Q: A tryptophan lies among the strands of this site. What protein is it part of, and what is the binder?

A: The target is a bacterial RES domain-containing protein, and the binder is a nanobody. All structures here, and all gains, losses and ties in binding, are computed estimates rather than measurements.

Q: The target sequence is: MIATLPLKSVSGIFFRAVDPLHAAEALSGSRGDGRYSRAGQPTLYLSASLEGVEAALIAHRASDERERVVLRFAVEAVRIADLRDGDTLARVREEAGDPFADWRETAAPPSWSVRDWIEAQGADGLIDPSRKAPGLWHLVLFRWNVPGGPIVRPQ

The starting nanobody is: QVQLVESGGGSVQAGGSLRLSCAASGYTSSIQAYGWFRQAPGKEREGVAALNIAVGRTYYADSVKGRFTVSLDNAKNTVYLQMNSLKPEDTALYYCAAKTEPIMDILDDDNYRYWGQGTQVTVSA

Backbone model:
């Protein structure tokens, strides 16, 4: 039997900053490129803390300066790859590439291959640690609110 | 900061019942989960029961399922562990723990930040 990627359960309250004019679309997922998604590949990025949301807003201030509201979601997910775990990260780097390489300055960043490989292992998402703020992290969901998938409920 | 104070421990004969209480104070609105843990002499600390407030679910170790019940009184910020049909192997120091962030393995003590001092439960044969 080929060893499978360890997948973990995670649950709790997560946060997302949204444009208040588009708050009703908060669970539609990403539309453009992100670290773990390309355009046309909807992905839900959720911060594990209010501090993480605020840090992300500061980092994006110059290119996306608009008023934001922070929404809260109760999340239950059972098949999540945790990139904070050293053994998981080492396996991912060996099999698919470095998820933490700069993704904004390349045409095909390794993190897109990482997402595709993790998803192919049966994961519904991953945990992405902050490189700039130790202890902060995001939950990145590839699917949600479909049968057998992660449950994400507005609070 | 969150503080936790356990009470309700004591001695009881096998087959008896006890109710443990854990009063939480401080920034209690940020708590997402409570856990009950125990450590018997010569053993590692183990998860017993937990309540995930964020999603409204309870969890129990196999050794206590059907005998122990965890509950929360929100008005008092107090979590309870009702222990019925107690056995000598339930003898241990019982701890209350809490977490203010999303939880992974809810019965794993490594996932909890805040801890009480413990309350002793002794079950005689």
């Amino acid at each position: 039997m080929i060893a499978t990627l360890p997948l973990k359960s995670v649950s709790g309250i997560f946060f997302r900053a949204v444009d208040p004019l588009h708050a009703a679309e908060a669970l539609s997922g990403s539309r453009g490129d992100g670290r773990y998604s390309r355009a046309g590949q909807p992905t839900l990025y959720l911060s594990a803390s209010l501090e993480g949301v605020e840090a992300a807003l500061i980092a994006h201030r110059a290119s996306d300066e608009r008023e934001r509201v922070v929404l809260r979601f109760a999340v239950e997910a059972v098949r999540i790859a945790d990139l904070r775990d050293g053994d998981t990260l080492a396996r991912v780097r060996e099999e698919a590439g470095d998820p933490f390489a700069d993704w904004r300055e390349t045409a095909a960043p390794p993190s897109w291959s990482v997402r595709d490989w993790i998803e192919a292992q049966g994961a519904d998402g991953l945990i992405d640690p902050s490189r700039k703020a130790p202890g902060l992290w995001h939950l990145v969901l590839f699917r949600w609110n479909v049968p057998g998938g992660p449950i994400v409920r507005p609070q | 900061q969150v503080q936790l104070v356990e009470s309700g421990g004591g001695s009881v004969q096998a087959g008896g019942s006890l109710r443990l209480s854990c009063a939480a104070s401080g920034y209690t609105s940020s708590i997402q989960a409570y856990g009950w843990f125990r450590q018997a002499p010569g053993k590692e600390r183990e998860g017993v029961a937990a309540l995930n407030i964020a999603v409204g679910r309870t969890y129990y170790a196999d050794s206590v399922k059907g005998r122990f019940t965890v509950s929360l009184d929100n008005a008092k910020n107090t979590v309870y562990l009702q222990m019925n049909s107690l056995k000598p192997e339930d003898t241990a120091l019982y701890y209350c723990a809490a977490k203010t962030e999303p939880i992974m393995d809810i019965l794993d003590d490594d996932n909890y930040r805040y801890w009480g001092q413990g309350t002793q439960v002794t079950v005689s044969a």

Where do they meet?

A: With each chain numbered sequentially, the nanobody's CDR3 lies along target residues K8 to F14 and reaches I127 and that tryptophan, W137. CDR1 meets the target's I13, while CDR2 meets its S11, G12, I13 and E76. Substitutions are always in the nanobody, and each round is compared with the baseline, the best design so far.

Q: Round 1 is Q32V+M104E. In CDR1, Q32 touches target I13 and hydrogen-bonds to its backbone; in CDR3, M104 rests against target K8, V10 and I127. Any binding penalty?

A: Yes, a large predicted penalty, with no reliable placement on the target. Valine cannot make that side-chain hydrogen bond, and glutamate brings charge to a largely greasy patch. Either could be responsible.

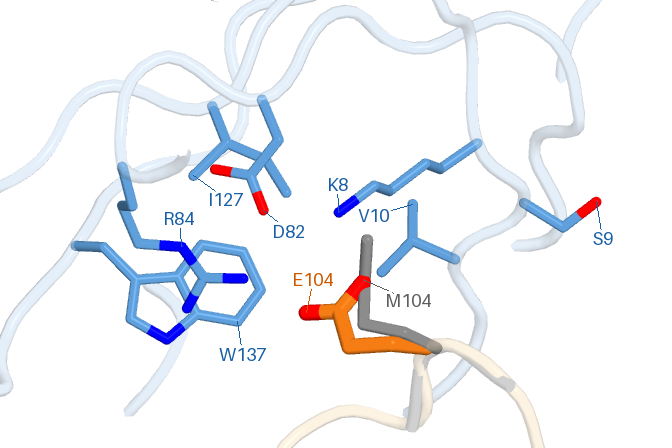
M104E overlaid on the earlier pose near K8, V10 and I127, with the old side chain gray, the new one orange and target residues blue. Dashes in these pictures mark polar contacts in a single prediction; the text counts only contacts that most of the models share.

Q: Round 2 is P102S+M104K. P102, in CDR3, sits against the target's F14 and W137. Does this variant hold on more tightly?

A: Seemingly not; its predicted grip loosens sharply, and its position is uncertain. Both substitutions put polar groups against hydrophobic surface, and serine may also make the loop floppier.

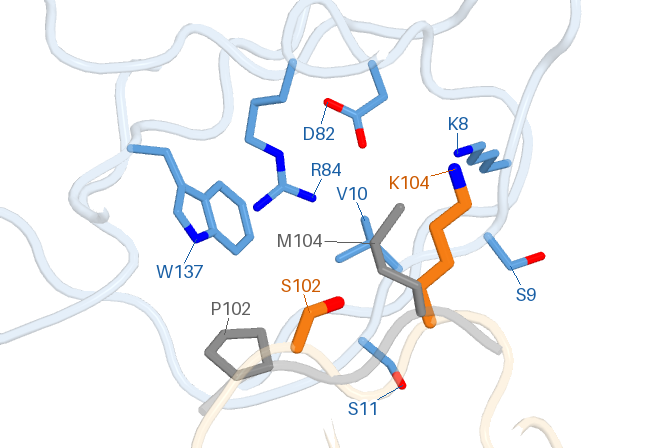
P102S+M104K overlaid on the earlier pose near target K8, V10 and W137.

Q: Round 3 tries M104Q alone, beside target K8, V10 and I127. Does it reduce the hold?

A: Yes, the computed hold is greatly reduced, and no dependable complex emerges. Glutamine is uncharged and about methionine's size, so polarity itself is probably unwelcome here.

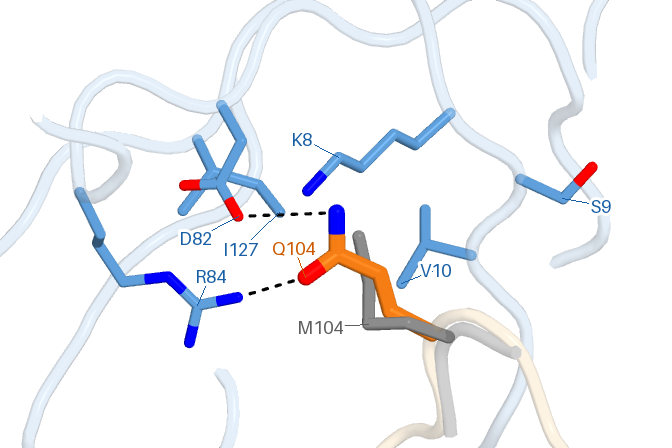
M104Q beside target K8, V10 and I127.

Q: Round 4 is N52S+A54F, in CDR2. N52 hydrogen-bonds to target S11, and A54 nestles against G12 and I13. True or false: this variant binds less tightly.

A: True, far less tightly in the prediction, with no settled arrangement. Serine may fall short of S11, or phenylalanine may crowd the strand.

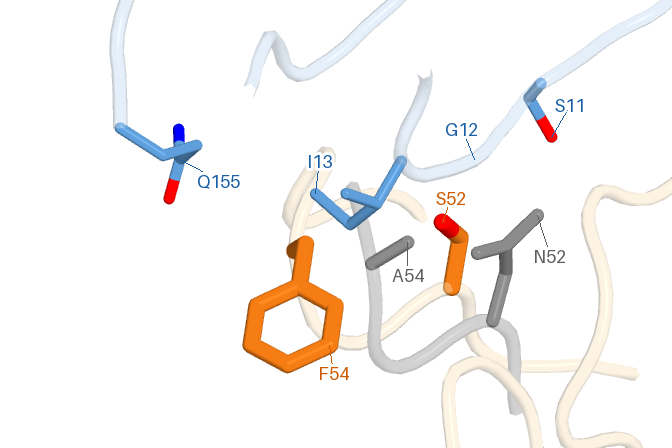
N52S+A54F beside target S11, G12 and I13.

Q: Round 5 is M104F+D110K, in CDR3. M104 covers target K8, V10 and I127, while D110 has no lasting contact. Is this an improvement?

A: Yes, a predicted improvement, and it becomes the baseline. F104 keeps methionine's partners and also reaches W137, while K110 has no steady partner. A broad nonpolar ring plausibly fills the patch better, though the charge reversal could contribute too.

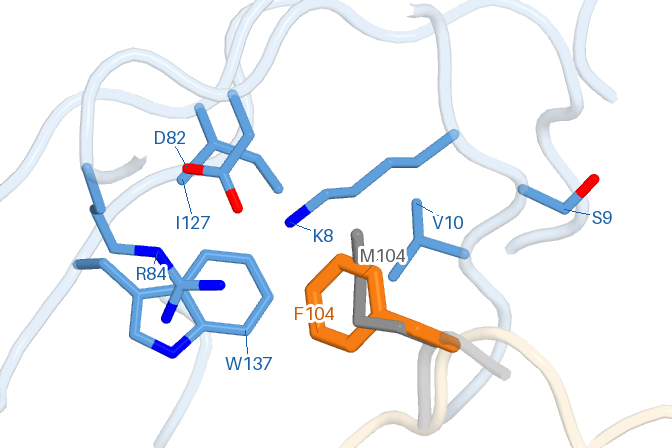
M104F beside target K8, V10, I127 and W137.

Q: Round 6 is F104Q, replacing the ring that touches target K8, V10, I127 and W137. Any penalty?

A: Yes, a heavy computed penalty. Q104 touches only S9 and V10, leaving K8, I127 and W137. Again, an amide seems a poor match for this surface.

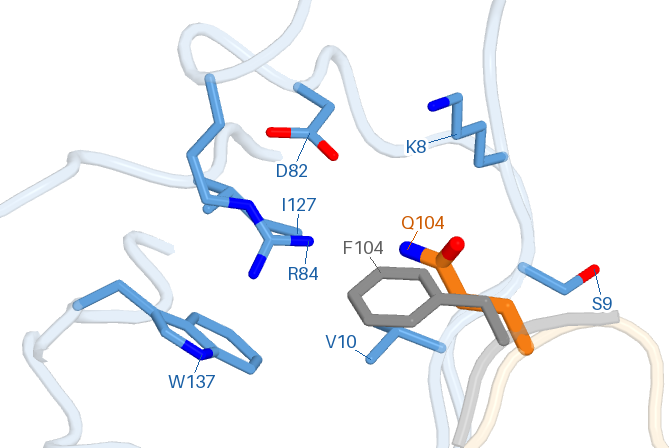
F104Q beside target S9, V10, I127 and W137.

Q: Round 7, F104Y, adds a hydroxyl to that same ring. Does the variant grip more tightly?

A: Seemingly not; the modelled grip is much looser, and its placement is unreliable. The hydroxyl may lack room or a hydrogen-bond partner, so being aromatic is apparently not enough.

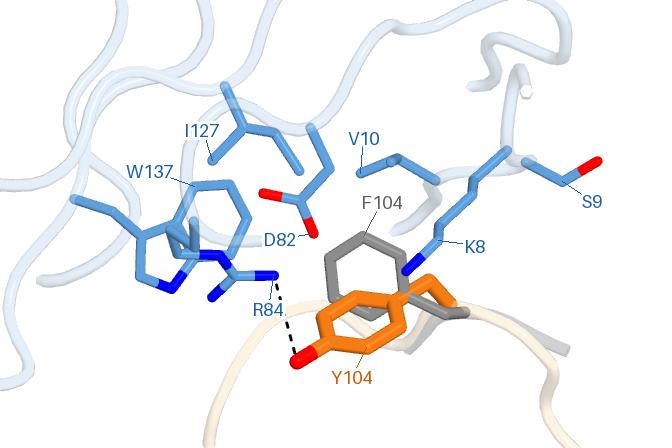
F104Y beside target V10, I127 and W137.

Q: Round 8 is R113N, at a CDR3 position with no persistent target contact. Does it weaken the hold?

A: No, the predicted hold becomes firmer, and R113N joins the baseline. N113 has no steady partner either, though the nanobody's P102 now also touches target G12. The loop may settle differently, but the contacts do not really explain the gain.

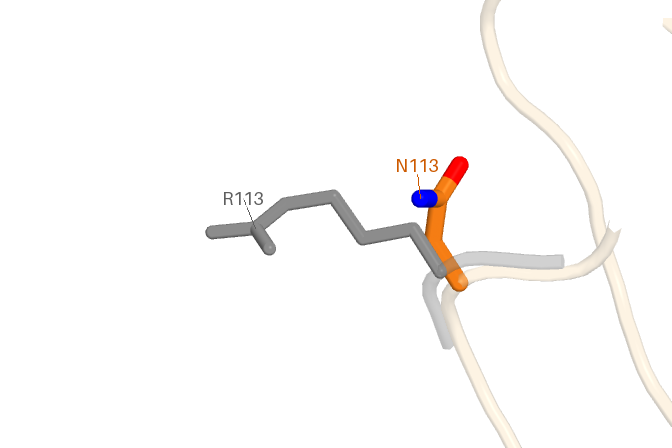
R113N, with no target residue close enough to be drawn.

Q: Round 9 is R57Y+I103K. R57, in CDR2, forms a salt bridge with target E76; I103, in CDR3, hydrogen-bonds backbone to backbone with S11. True or false: binding is less tight.

A: True, predicted binding falls steeply, with no trustworthy pose. Tyrosine cannot make the salt bridge, and lysine might disturb the backbone pairing. Their effects cannot be separated.

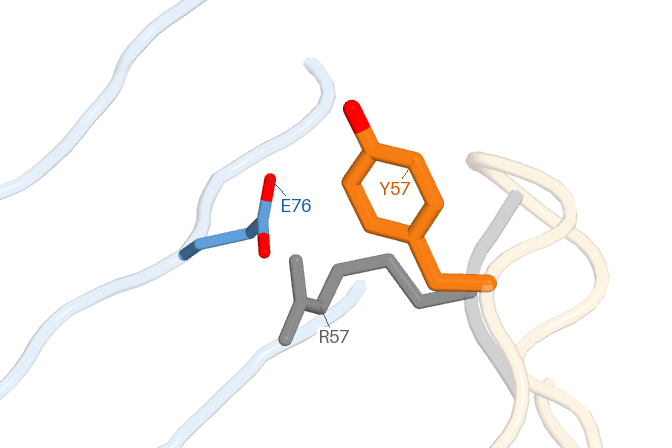
R57Y overlaid on the earlier pose near target E76.

Q: Round 10 is N52Y+A54L, enlarging the residue bonded to target S11 and the one against G12 and I13. Does it improve on the baseline?

A: No, it is a big step backward in the prediction. Y52 touches S11, G12 and E76 and hydrogen-bonds to the backbones of G12 and V75, while L54 meets I13, A74 and Q155. In CDR3, I103 leans on target S11, F104 reaches R84, and D105 pairs its backbone with S9. However, the nanobody's V55 leaves E76 and its F104 leaves K8. The added bulk may shift the whole interface, and new contacts need not mean a better fit.

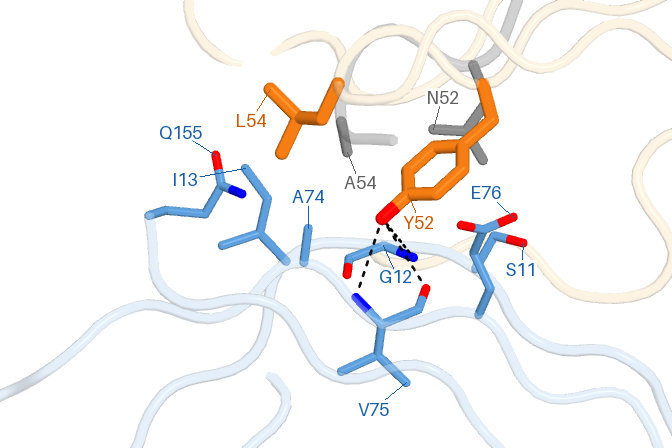
N52Y+A54L beside target S11, G12, I13, A74, V75 and E76.

Q: Round 11 takes A54L alone, at the contact with target G12 and I13. Is there a cost to binding?

A: Yes, a large predicted cost, and the docking is uncertain. Alanine lies against a glycine, close to the target's backbone, so there is probably little room for more.

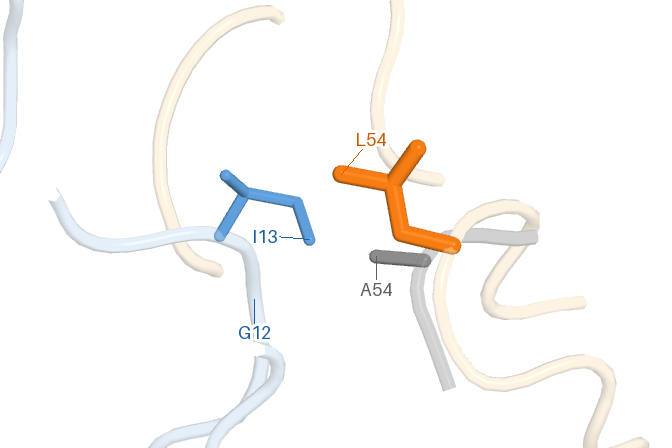
A54L beside target G12 and I13.

Q: Round 12 is N52Y+I103S. Both original residues hydrogen-bond to target S11. Is the grip tighter?

A: Seemingly not; the computed grip slackens greatly, with no convincing pose. Tyrosine may be too bulky, and serine favors a strand shape less than isoleucine does. Neither is tested alone.

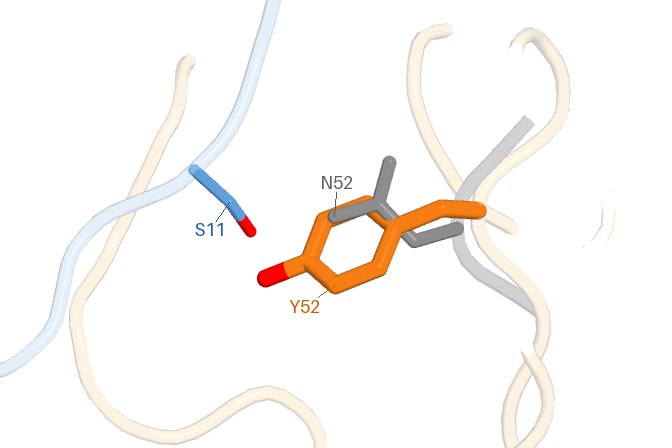
N52Y overlaid on the earlier pose near target S11.

Q: Round 13 is I103L, swapping the residue paired with target S11 for its isomer. Is the hold reduced?

A: Yes, greatly, according to the prediction. The backbone bond survives, but the nanobody's R57 now lies near the target's R153, a like charge. Isoleucine's branch next to the backbone may help position the loop, though the contacts leave so large a loss mostly unexplained.

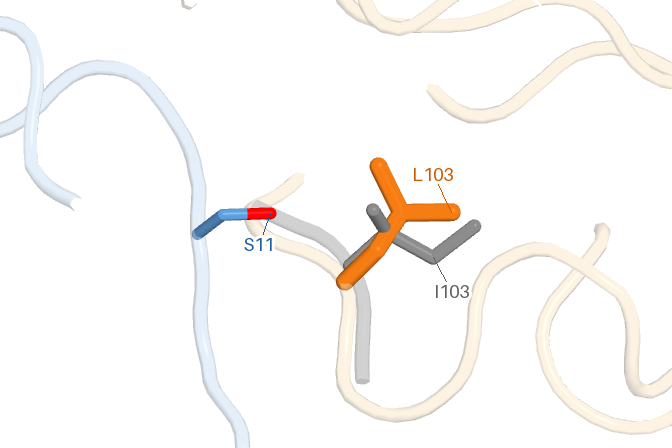
I103L beside target S11.

Q: Round 14 is N52V+F104G. N52 bonds to target S11, and F104 covers K8, V10, I127 and W137. True or false: the variant binds less tightly.

A: True, modelled binding is far weaker, and no clear pose emerges. Valine has no polar tip and glycine has no side chain, so both contacts are likely forfeited.

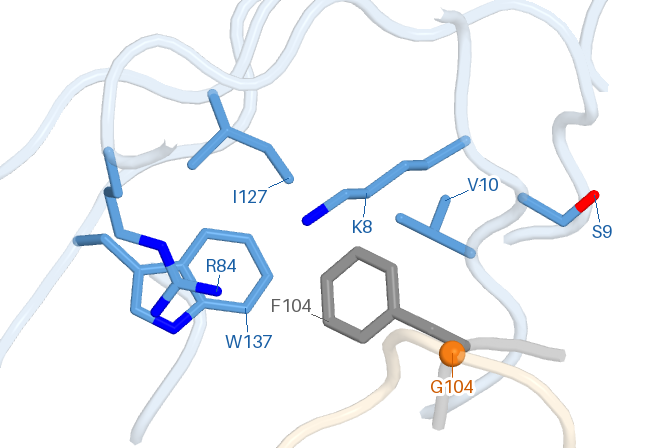
F104G beside target K8, V10, I127 and W137.

Q: Round 15 is A54R+Y59E, in CDR2. A54 adjoins target G12 and I13; Y59 has no consistent contact. Is this better than the baseline?

A: No, it is a major predicted setback, with the placement in doubt. Arginine fits the idea that position 54 is cramped, although Y59E may also do harm.

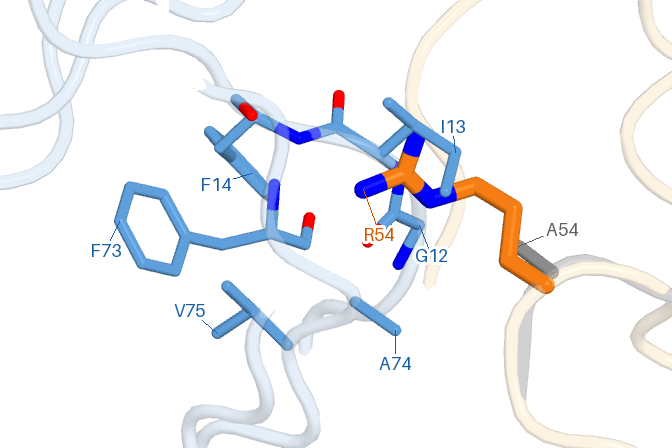
A54R overlaid on the earlier pose near target G12, I13, F14 and A74.

Q: Round 16 is I103L+D105Y, in CDR3. I103 pairs with target S11, and D105 only grazes S9. Any penalty?

A: Yes, a severe computed one, without a credible complex. I103L is very costly by itself, so this says little about tyrosine beyond its failure to compensate.

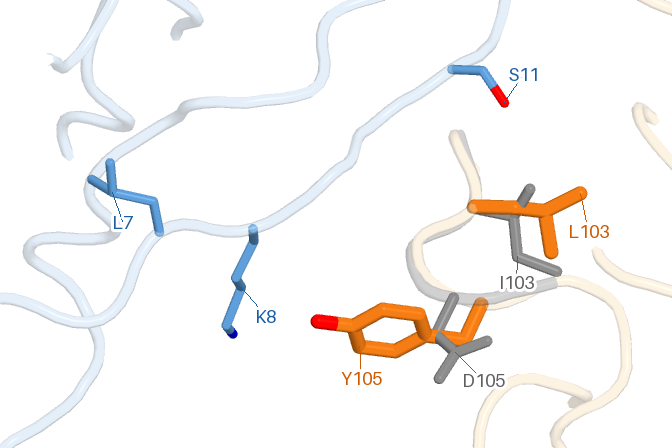
I103L+D105Y beside target L7, K8 and S11.

Q: Round 17 is Q32G, removing the side chain that touches target I13 and bonds to its backbone. Does the variant hold more tightly?

A: Seemingly not; its predicted grip loosens markedly, and its position is unresolved. This lone substitution suggests that glutamine's reach and amide matter, although glycine could also loosen CDR1.

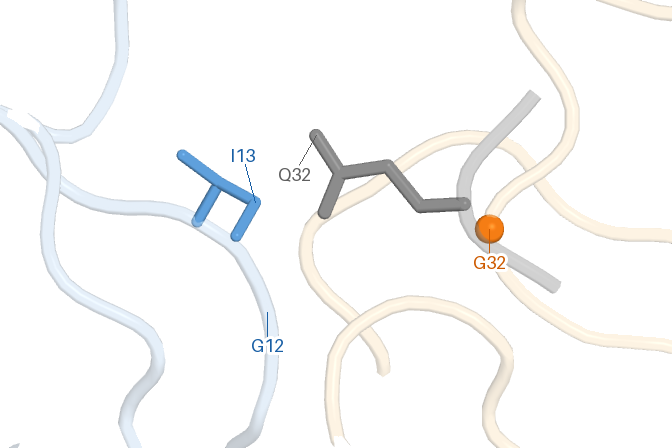
Q32G beside target G12 and I13.

Q: Round 18 is S29F+P102I. S29, in CDR1, has no stable contact, while P102 rests against target G12, F14 and W137. Does the hold suffer?

A: Yes, the modelled hold is much reduced, with no dependable pose. Isoleucine is still hydrophobic, so proline's compact, rigid ring may be what matters, but S29F could be responsible instead.

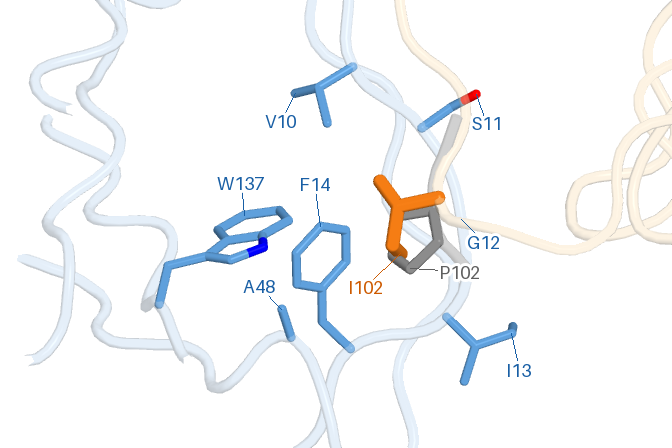
P102I beside target G12, F14 and W137.

Q: Which design comes out best overall?

A: The round 8 design, carrying M104F+D110K+R113N. It is predicted to bind far better than the start, with a confidently modelled interface.

Its sequence is: QVQLVESGGGSVQAGGSLRLSCAASGYTSSIQAYGWFRQAPGKEREGVAALNIAVGRTYYADSVKGRFTVSLDNAKNTVYLQMNSLKPEDTALYYCAAKTEPIFDILDDKNYNYWGQGTQVTVSA

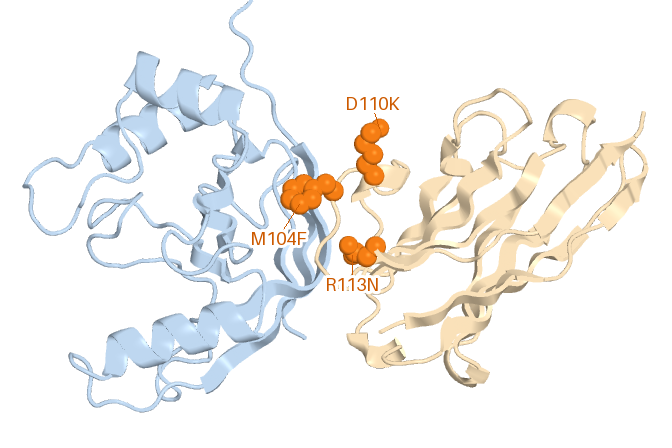
The final complex, with the target pale blue, the nanobody pale orange and side chains that differ from the start as orange spheres.

Q: What does this target want from a binder?

A: The predictions favor a nonpolar side chain at nanobody position 104, with phenylalanine against target K8, V10, I127 and W137 in the best design. They favor isoleucine at 103, backbone-paired with S11, a small alanine at 54 against G12 and I13, and glutamine at 32 bonding to the I13 backbone.

The best design also keeps P102 against the target's aromatics, N52 bonded to S11, and V55 and R57 at E76, the latter through a salt bridge. None of these is tested alone. Outside the contacts, asparagine is favored over arginine at 113.

The predictions argue against polar or charged groups at 104, even tyrosine's hydroxyl, against bulk at 54, and against stripping the side chain from 32. They also disfavor so modest a change as leucine at 103.